The target was a response regulator from the DPANN group, possibly a single domain of it: MDEKGKILVAIVGSHVDTVTEISNYLETHGFKTVWAYLGNEAVPLCQSTHPDLIIMDVVMSGMGGFEVAKILPNQKFLFMTAMDELENKASTFRNSIGLIKKPIDFEELESKIKKHFKIPMKSIA

The starting binder was a nanobody, numbered here sequentially along its chain: DVQLQASGGGSVQAGGSLRLSCVASQNISDLLAMGWYRQVPGSQRERVALIHFDRIYYAGSVEGRFTISRDNAKNSIYLQMNNLKPEDSAVYYCRAQYGGSYWGQGTQVTVSS

The site centred on a target strand running from Lys32 to Ala36, the following loop with Tyr37 and Leu38, and neighbouring helices carrying Glu27, Glu41 and Leu45. The binder's CDR2 lay over Trp35 and that loop, while CDR3 met the strand and Glu27. Nothing was tested at the bench, so all structures and effects on binding are computed predictions.

## Design 1: Gly99Arg

The modelled interface improved with Gly99Arg in CDR3, which became the baseline. Glycine had only grazed target Leu8, Lys32 and Thr49, and arginine stayed similarly peripheral, near Lys32, Ser48 and Thr49. Any benefit may have been indirect: binder Arg47 gained a hydrogen bond to target Tyr37, and binder Arg55 a salt bridge with Glu41.

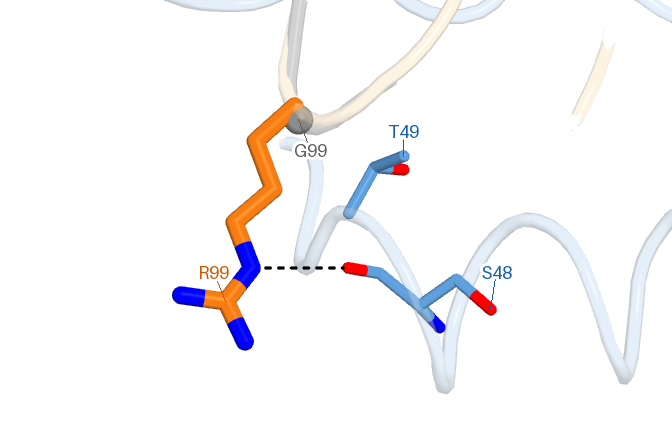
Gly99Arg near target Ser48 and Thr49, with the old side chain gray, the new one orange and target residues blue. Each close-up shows one of several predicted models, with close polar atoms joined by dashes; the text follows the consensus of the predictions, so the two can differ.

## Design 2: His52Glu

His52Glu in CDR2 was predicted to be strongly deleterious, and the binder could no longer be placed reliably. Histidine had hydrogen-bonded to the backbone of target Trp35 and packed against Trp35, Ala36 and Tyr37. Glutamate lacks the ring, normally cannot donate a hydrogen bond, and would bring negative charge toward target Glu41; any of these could explain the loss.

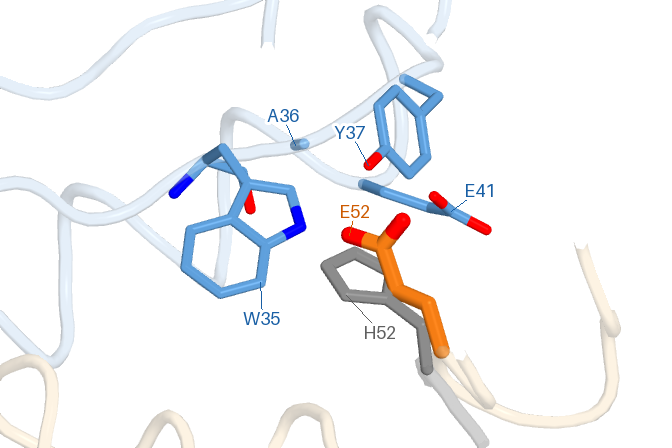
His52Glu with target Trp35, Ala36, Tyr37 and Glu41.

## Design 3: Tyr57Met

Tyr57Met in CDR2 was predicted to be neutral, leaving the baseline unchanged. Methionine rested against target Tyr37 as tyrosine had, although binder Arg47 lost its hydrogen bond to that residue. An aromatic ring seemed dispensable here.

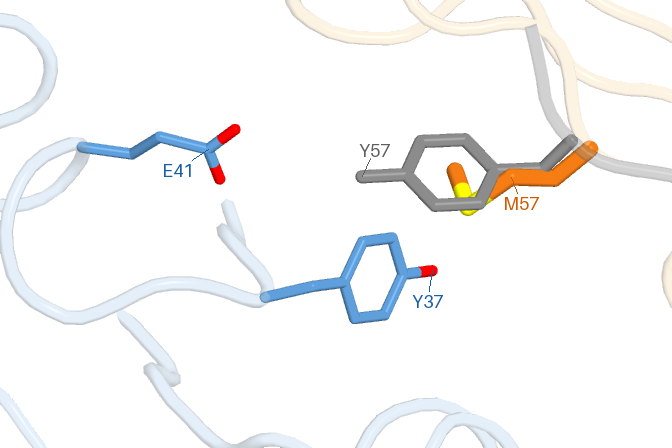
Tyr57Met with target Tyr37 and Glu41.

## Design 4: Tyr102Arg

With Tyr102Arg in CDR3, the modelled interface deteriorated. Tyrosine had made only glancing contact with target Glu3 and Lys32. Arginine formed a salt bridge with Glu3 but came close to the positive Lys32, and repulsion may have outweighed the attraction. Elsewhere, binder Leu32 gained packing against target Leu45, while binder Arg47 lost its hydrogen bond to Tyr37.

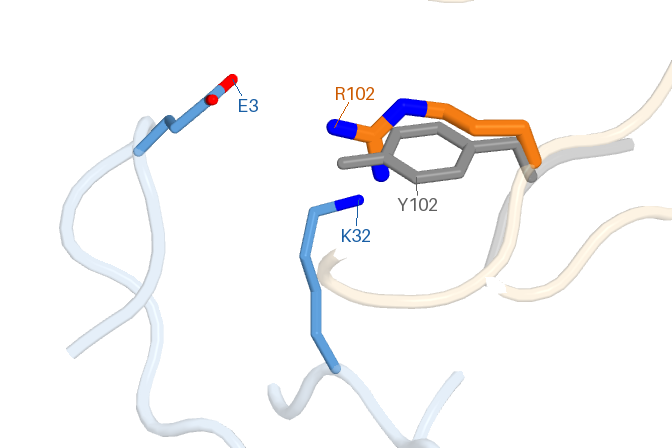
Tyr102Arg with target Glu3 and Lys32.

## Design 5: Arg55Phe

Predicted binding weakened sharply with Arg55Phe in CDR2, and no dependable pose emerged. Arginine had lain against target Leu38 while pairing with Glu41. Phenylalanine could in principle supply the hydrophobic contact but not the charge, which suggested that the salt bridge mattered.

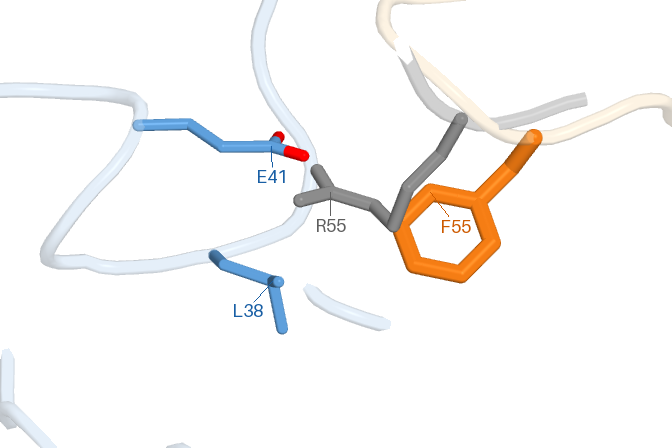
Arg55Phe with target Leu38 and Glu41.

## Design 6: Ser101Asp

Ser101Asp in CDR3 was predicted to weaken binding greatly, leaving the binder's placement uncertain. Serine had made a backbone-to-backbone hydrogen bond with target Thr33. Such pairing brings the chains close, so a larger side chain may have fitted poorly, with charge near target Glu27 a possible further cost.

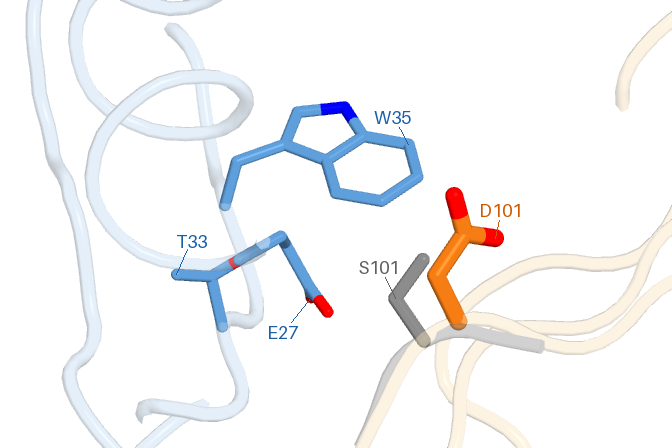
Ser101Asp with target Glu27, Thr33 and Trp35.

## Design 7: Ser101Thr

Ser101Thr was also strongly deleterious in the model, with no credible pose. Threonine keeps the hydroxyl and adds only a methyl group, so charge could not explain both results at this position. More probably, the pairing with target Thr33 left little room beyond a serine.

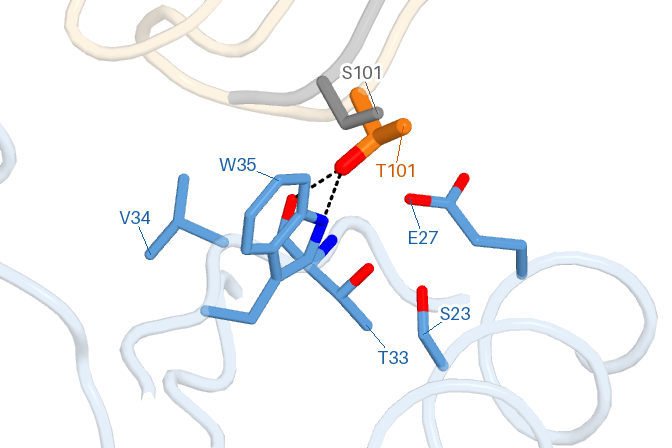
Ser101Thr with target Ser23, Glu27, Thr33, Val34 and Trp35.

## Design 8: Gly100Tyr

Gly100Tyr in CDR3 was predicted to strengthen binding and joined Arg99 in the baseline. Glycine had merely skimmed target Leu8 and the strand from Lys32 to Val34, whereas tyrosine packed against Lys32. An aromatic face suits lysine's long aliphatic stem, which plausibly explained the gain. Binder Arg47 lost its hydrogen bond to Tyr37, so that bond appeared expendable.

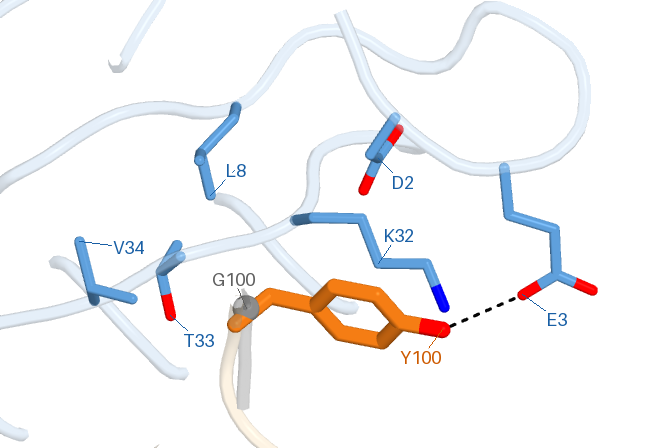
Gly100Tyr with target residues including Leu8, Lys32, Thr33 and Val34.

## Design 9: Phe53Leu and Tyr57Asn

Phe53Leu and Tyr57Asn, both in CDR2, together made the modelled interface deteriorate severely, and the pose became unreliable. Phenylalanine had packed against target Glu41, and tyrosine against Val16 and Tyr37. Removing both rings may have cost too much contact surface, but this design could not separate their effects.

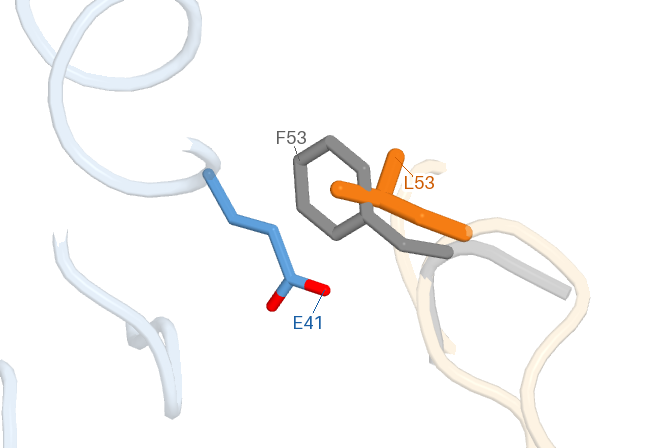
Phe53Leu with target Glu41.

## Design 10: His52Tyr

His52Tyr was predicted to be deleterious, though less so than glutamate at this position. Tyrosine kept the hydrogen bond to the backbone of target Trp35 and the packing on Trp35 and Ala36, but exchanged contact with Tyr37 for Glu41. Both substitutions pointed to a position suited to histidine's compact, hydrogen-bonding ring.

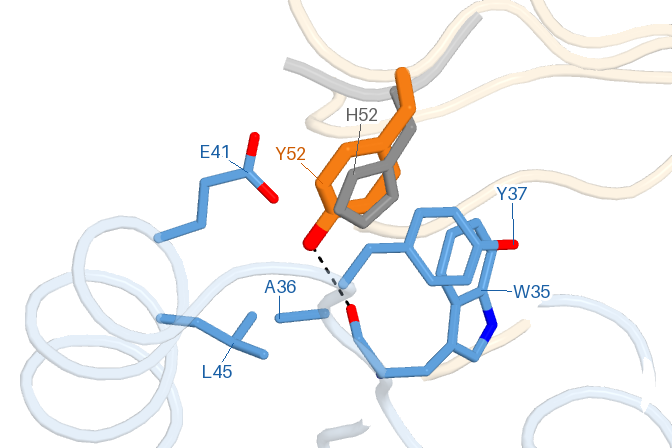
His52Tyr with target Trp35, Ala36, Tyr37, Glu41 and Leu45.

## Design 11: Tyr57Trp

A large drop in predicted binding followed Tyr57Trp, and the model settled on no convincing pose. Tyrosine had fitted against target Val16 and Tyr37. Since flexible methionine had been tolerated, the rigid, larger indole was probably too bulky for this space.

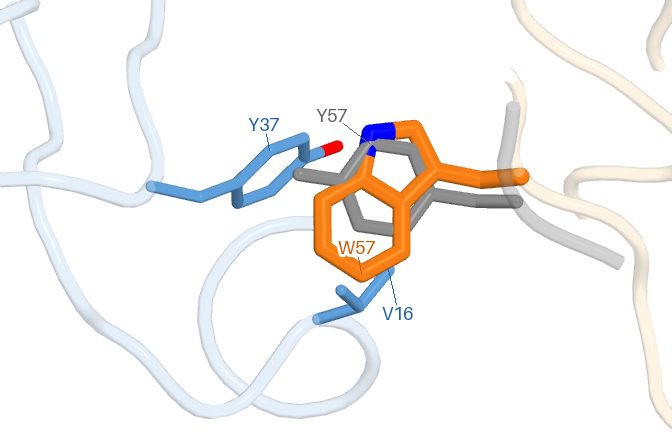
Tyr57Trp with target Val16 and Tyr37.

## Design 12: Leu50Gln and Tyr57Asn

The CDR2 pair Leu50Gln and Tyr57Asn was predicted to be beneficial, and both entered the baseline. Glutamine kept leucine's packing on target Trp35 and Tyr37 and added hydrogen bonds to both, as an amide can beside aromatics bearing polar groups. Asparagine only brushed Val16 and Tyr37, where tyrosine had packed. Binder Ser101 gained contact with Trp35, and binder Arg55 lost contact with Leu38.

The new hydrogen bonds offered a plausible explanation, although neither substitution was tried alone. Asparagine's acceptance here cast suspicion on Phe53Leu in design 9, without proving it responsible.

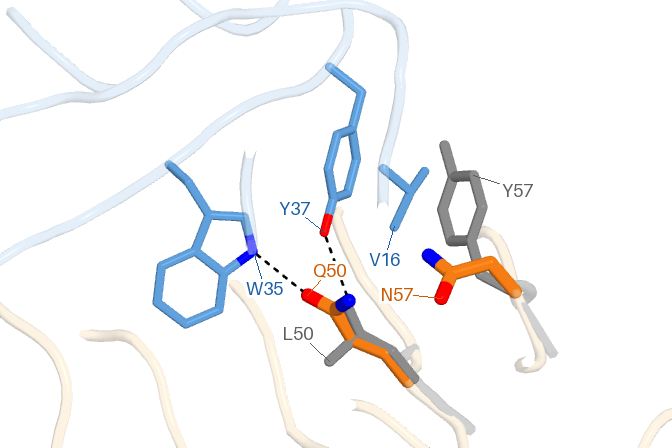
Leu50Gln and Tyr57Asn with target Val16, Trp35 and Tyr37.

## Design 13: Ser101Arg

The modelled interface deteriorated markedly with Ser101Arg. Serine had hydrogen-bonded to target Glu27, paired with the Thr33 backbone and packed on Trp35. Arginine formed a salt bridge with Glu27, reached Glu3 and still bonded to the Thr33 backbone, but left Trp35 and approached the like-charged Lys32.

The pose shifted. Despite some new packing elsewhere, binder Arg45 lost its bond to target Asn24, and binder Arg47 its contacts with Val16 and Asp17. As with aspartate and threonine, the position seemed unable to house a larger side chain.

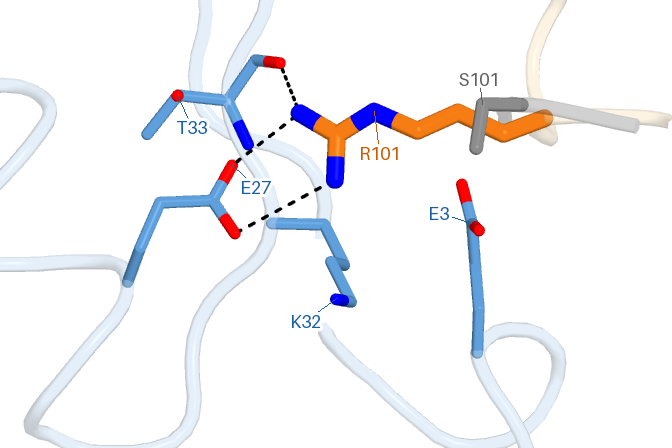
Ser101Arg with target Glu3, Glu27, Lys32 and Thr33, the old binder superimposed on the new pose.

## Design 14: Leu32Tyr

Leu32Tyr in CDR1 improved the modelled interface and was carried into the baseline. Leucine had hardly reached target Leu45 and Ser48, while tyrosine packed against both and hydrogen-bonded to Ser48. A longer side chain combining a ring with a polar tip apparently suited this mixed helical surface.

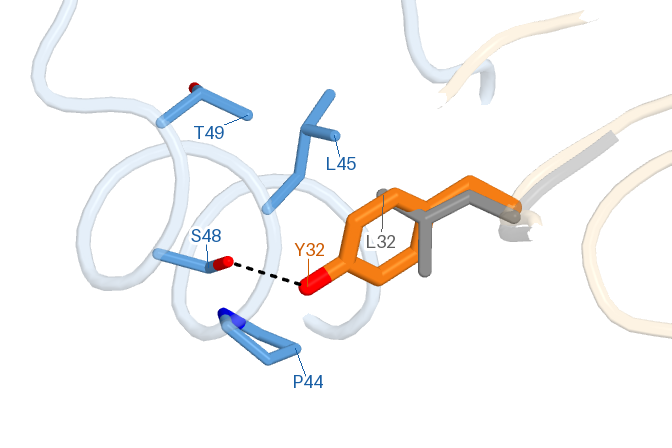
Leu32Tyr with target Pro44, Leu45, Ser48 and Thr49.

## Design 15: Tyr98Thr

Tyr98Thr in CDR3 was predicted to weaken binding substantially. Tyrosine had only skirted target Val34 and Thr49, and threonine still grazed Val34, so direct contacts explained little. However, binder Tyr32 lost its packing on target Ser48, and binder Ser101 lost both its Thr33 pairing and its Trp35 contact. The ring may have been bracing the binder's own loops.

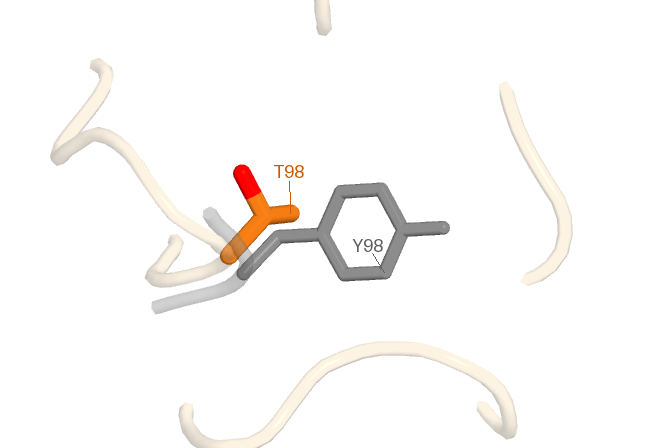
Tyr98Thr, with no target residue near enough to be drawn.

## Design 16: Gln50Leu and Arg99Gly

Gln50Leu and Arg99Gly restored the starting residues at these positions and were predicted to be highly deleterious, with no trustworthy pose. Leucine could not reproduce glutamine's hydrogen bonds to target Trp35 and Tyr37, while arginine had only lightly touched Leu8, Val34 and Thr49. The result agreed with the earlier gains but did not show which reversal mattered more.

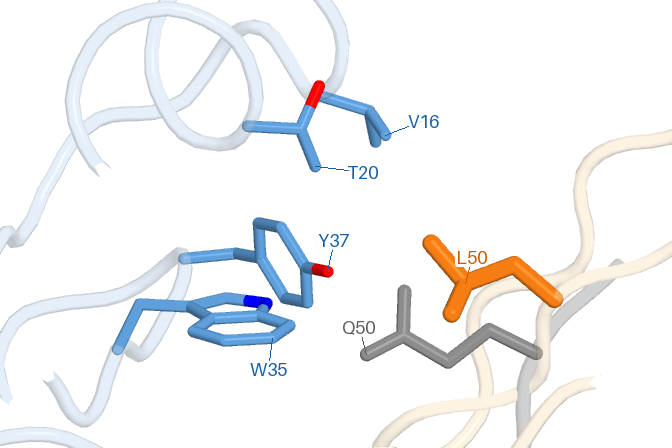
Gln50Leu with target Val16, Thr20, Trp35 and Tyr37.

## What the predictions favored

The best was design 14, carrying Leu32Tyr, Leu50Gln, Tyr57Asn, Gly99Arg and Gly100Tyr, with a confidently modelled interface and much stronger predicted binding than the start: DVQLQASGGGSVQAGGSLRLSCVASQNISDLYAMGWYRQVPGSQRERVAQIHFDRINYAGSVEGRFTISRDNAKNSIYLQMNNLKPEDSAVYYCRAQYRYSYWGQGTQVTVSS

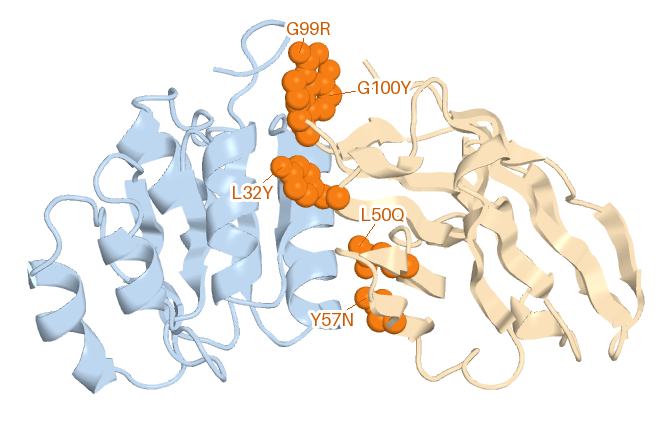
The final complex, with the target pale blue, the binder pale orange and side chains that differ from the start as orange spheres.

The predictions favored surrounding target Trp35 and Tyr37 with side chains that both pack and hydrogen-bond: binder His52, Gln50 (gained alongside Asn57) and the untested Gln97. Around this core, binder Arg47, Arg55 and Arg95 paired with target Asp17, Glu41 and Glu27 respectively, though only Arg55 was probed. Tyrosines at binder positions 32 and 100 filled loose edges, against target Leu45 and Ser48 and against Leu8 and Lys32. Position 101 favored a small serine, with its backbone paired to target Thr33. Binder Tyr98 and Arg99 seemed worth keeping despite their scant contact, as did Phe53, on weaker evidence.

The model disfavored replacing His52, removing the charge at 55, placing tryptophan at 57 or enlarging residue 101. It also disfavored arginine at 101 or 102, beside target Lys32, where even a new salt bridge came with weaker predicted binding.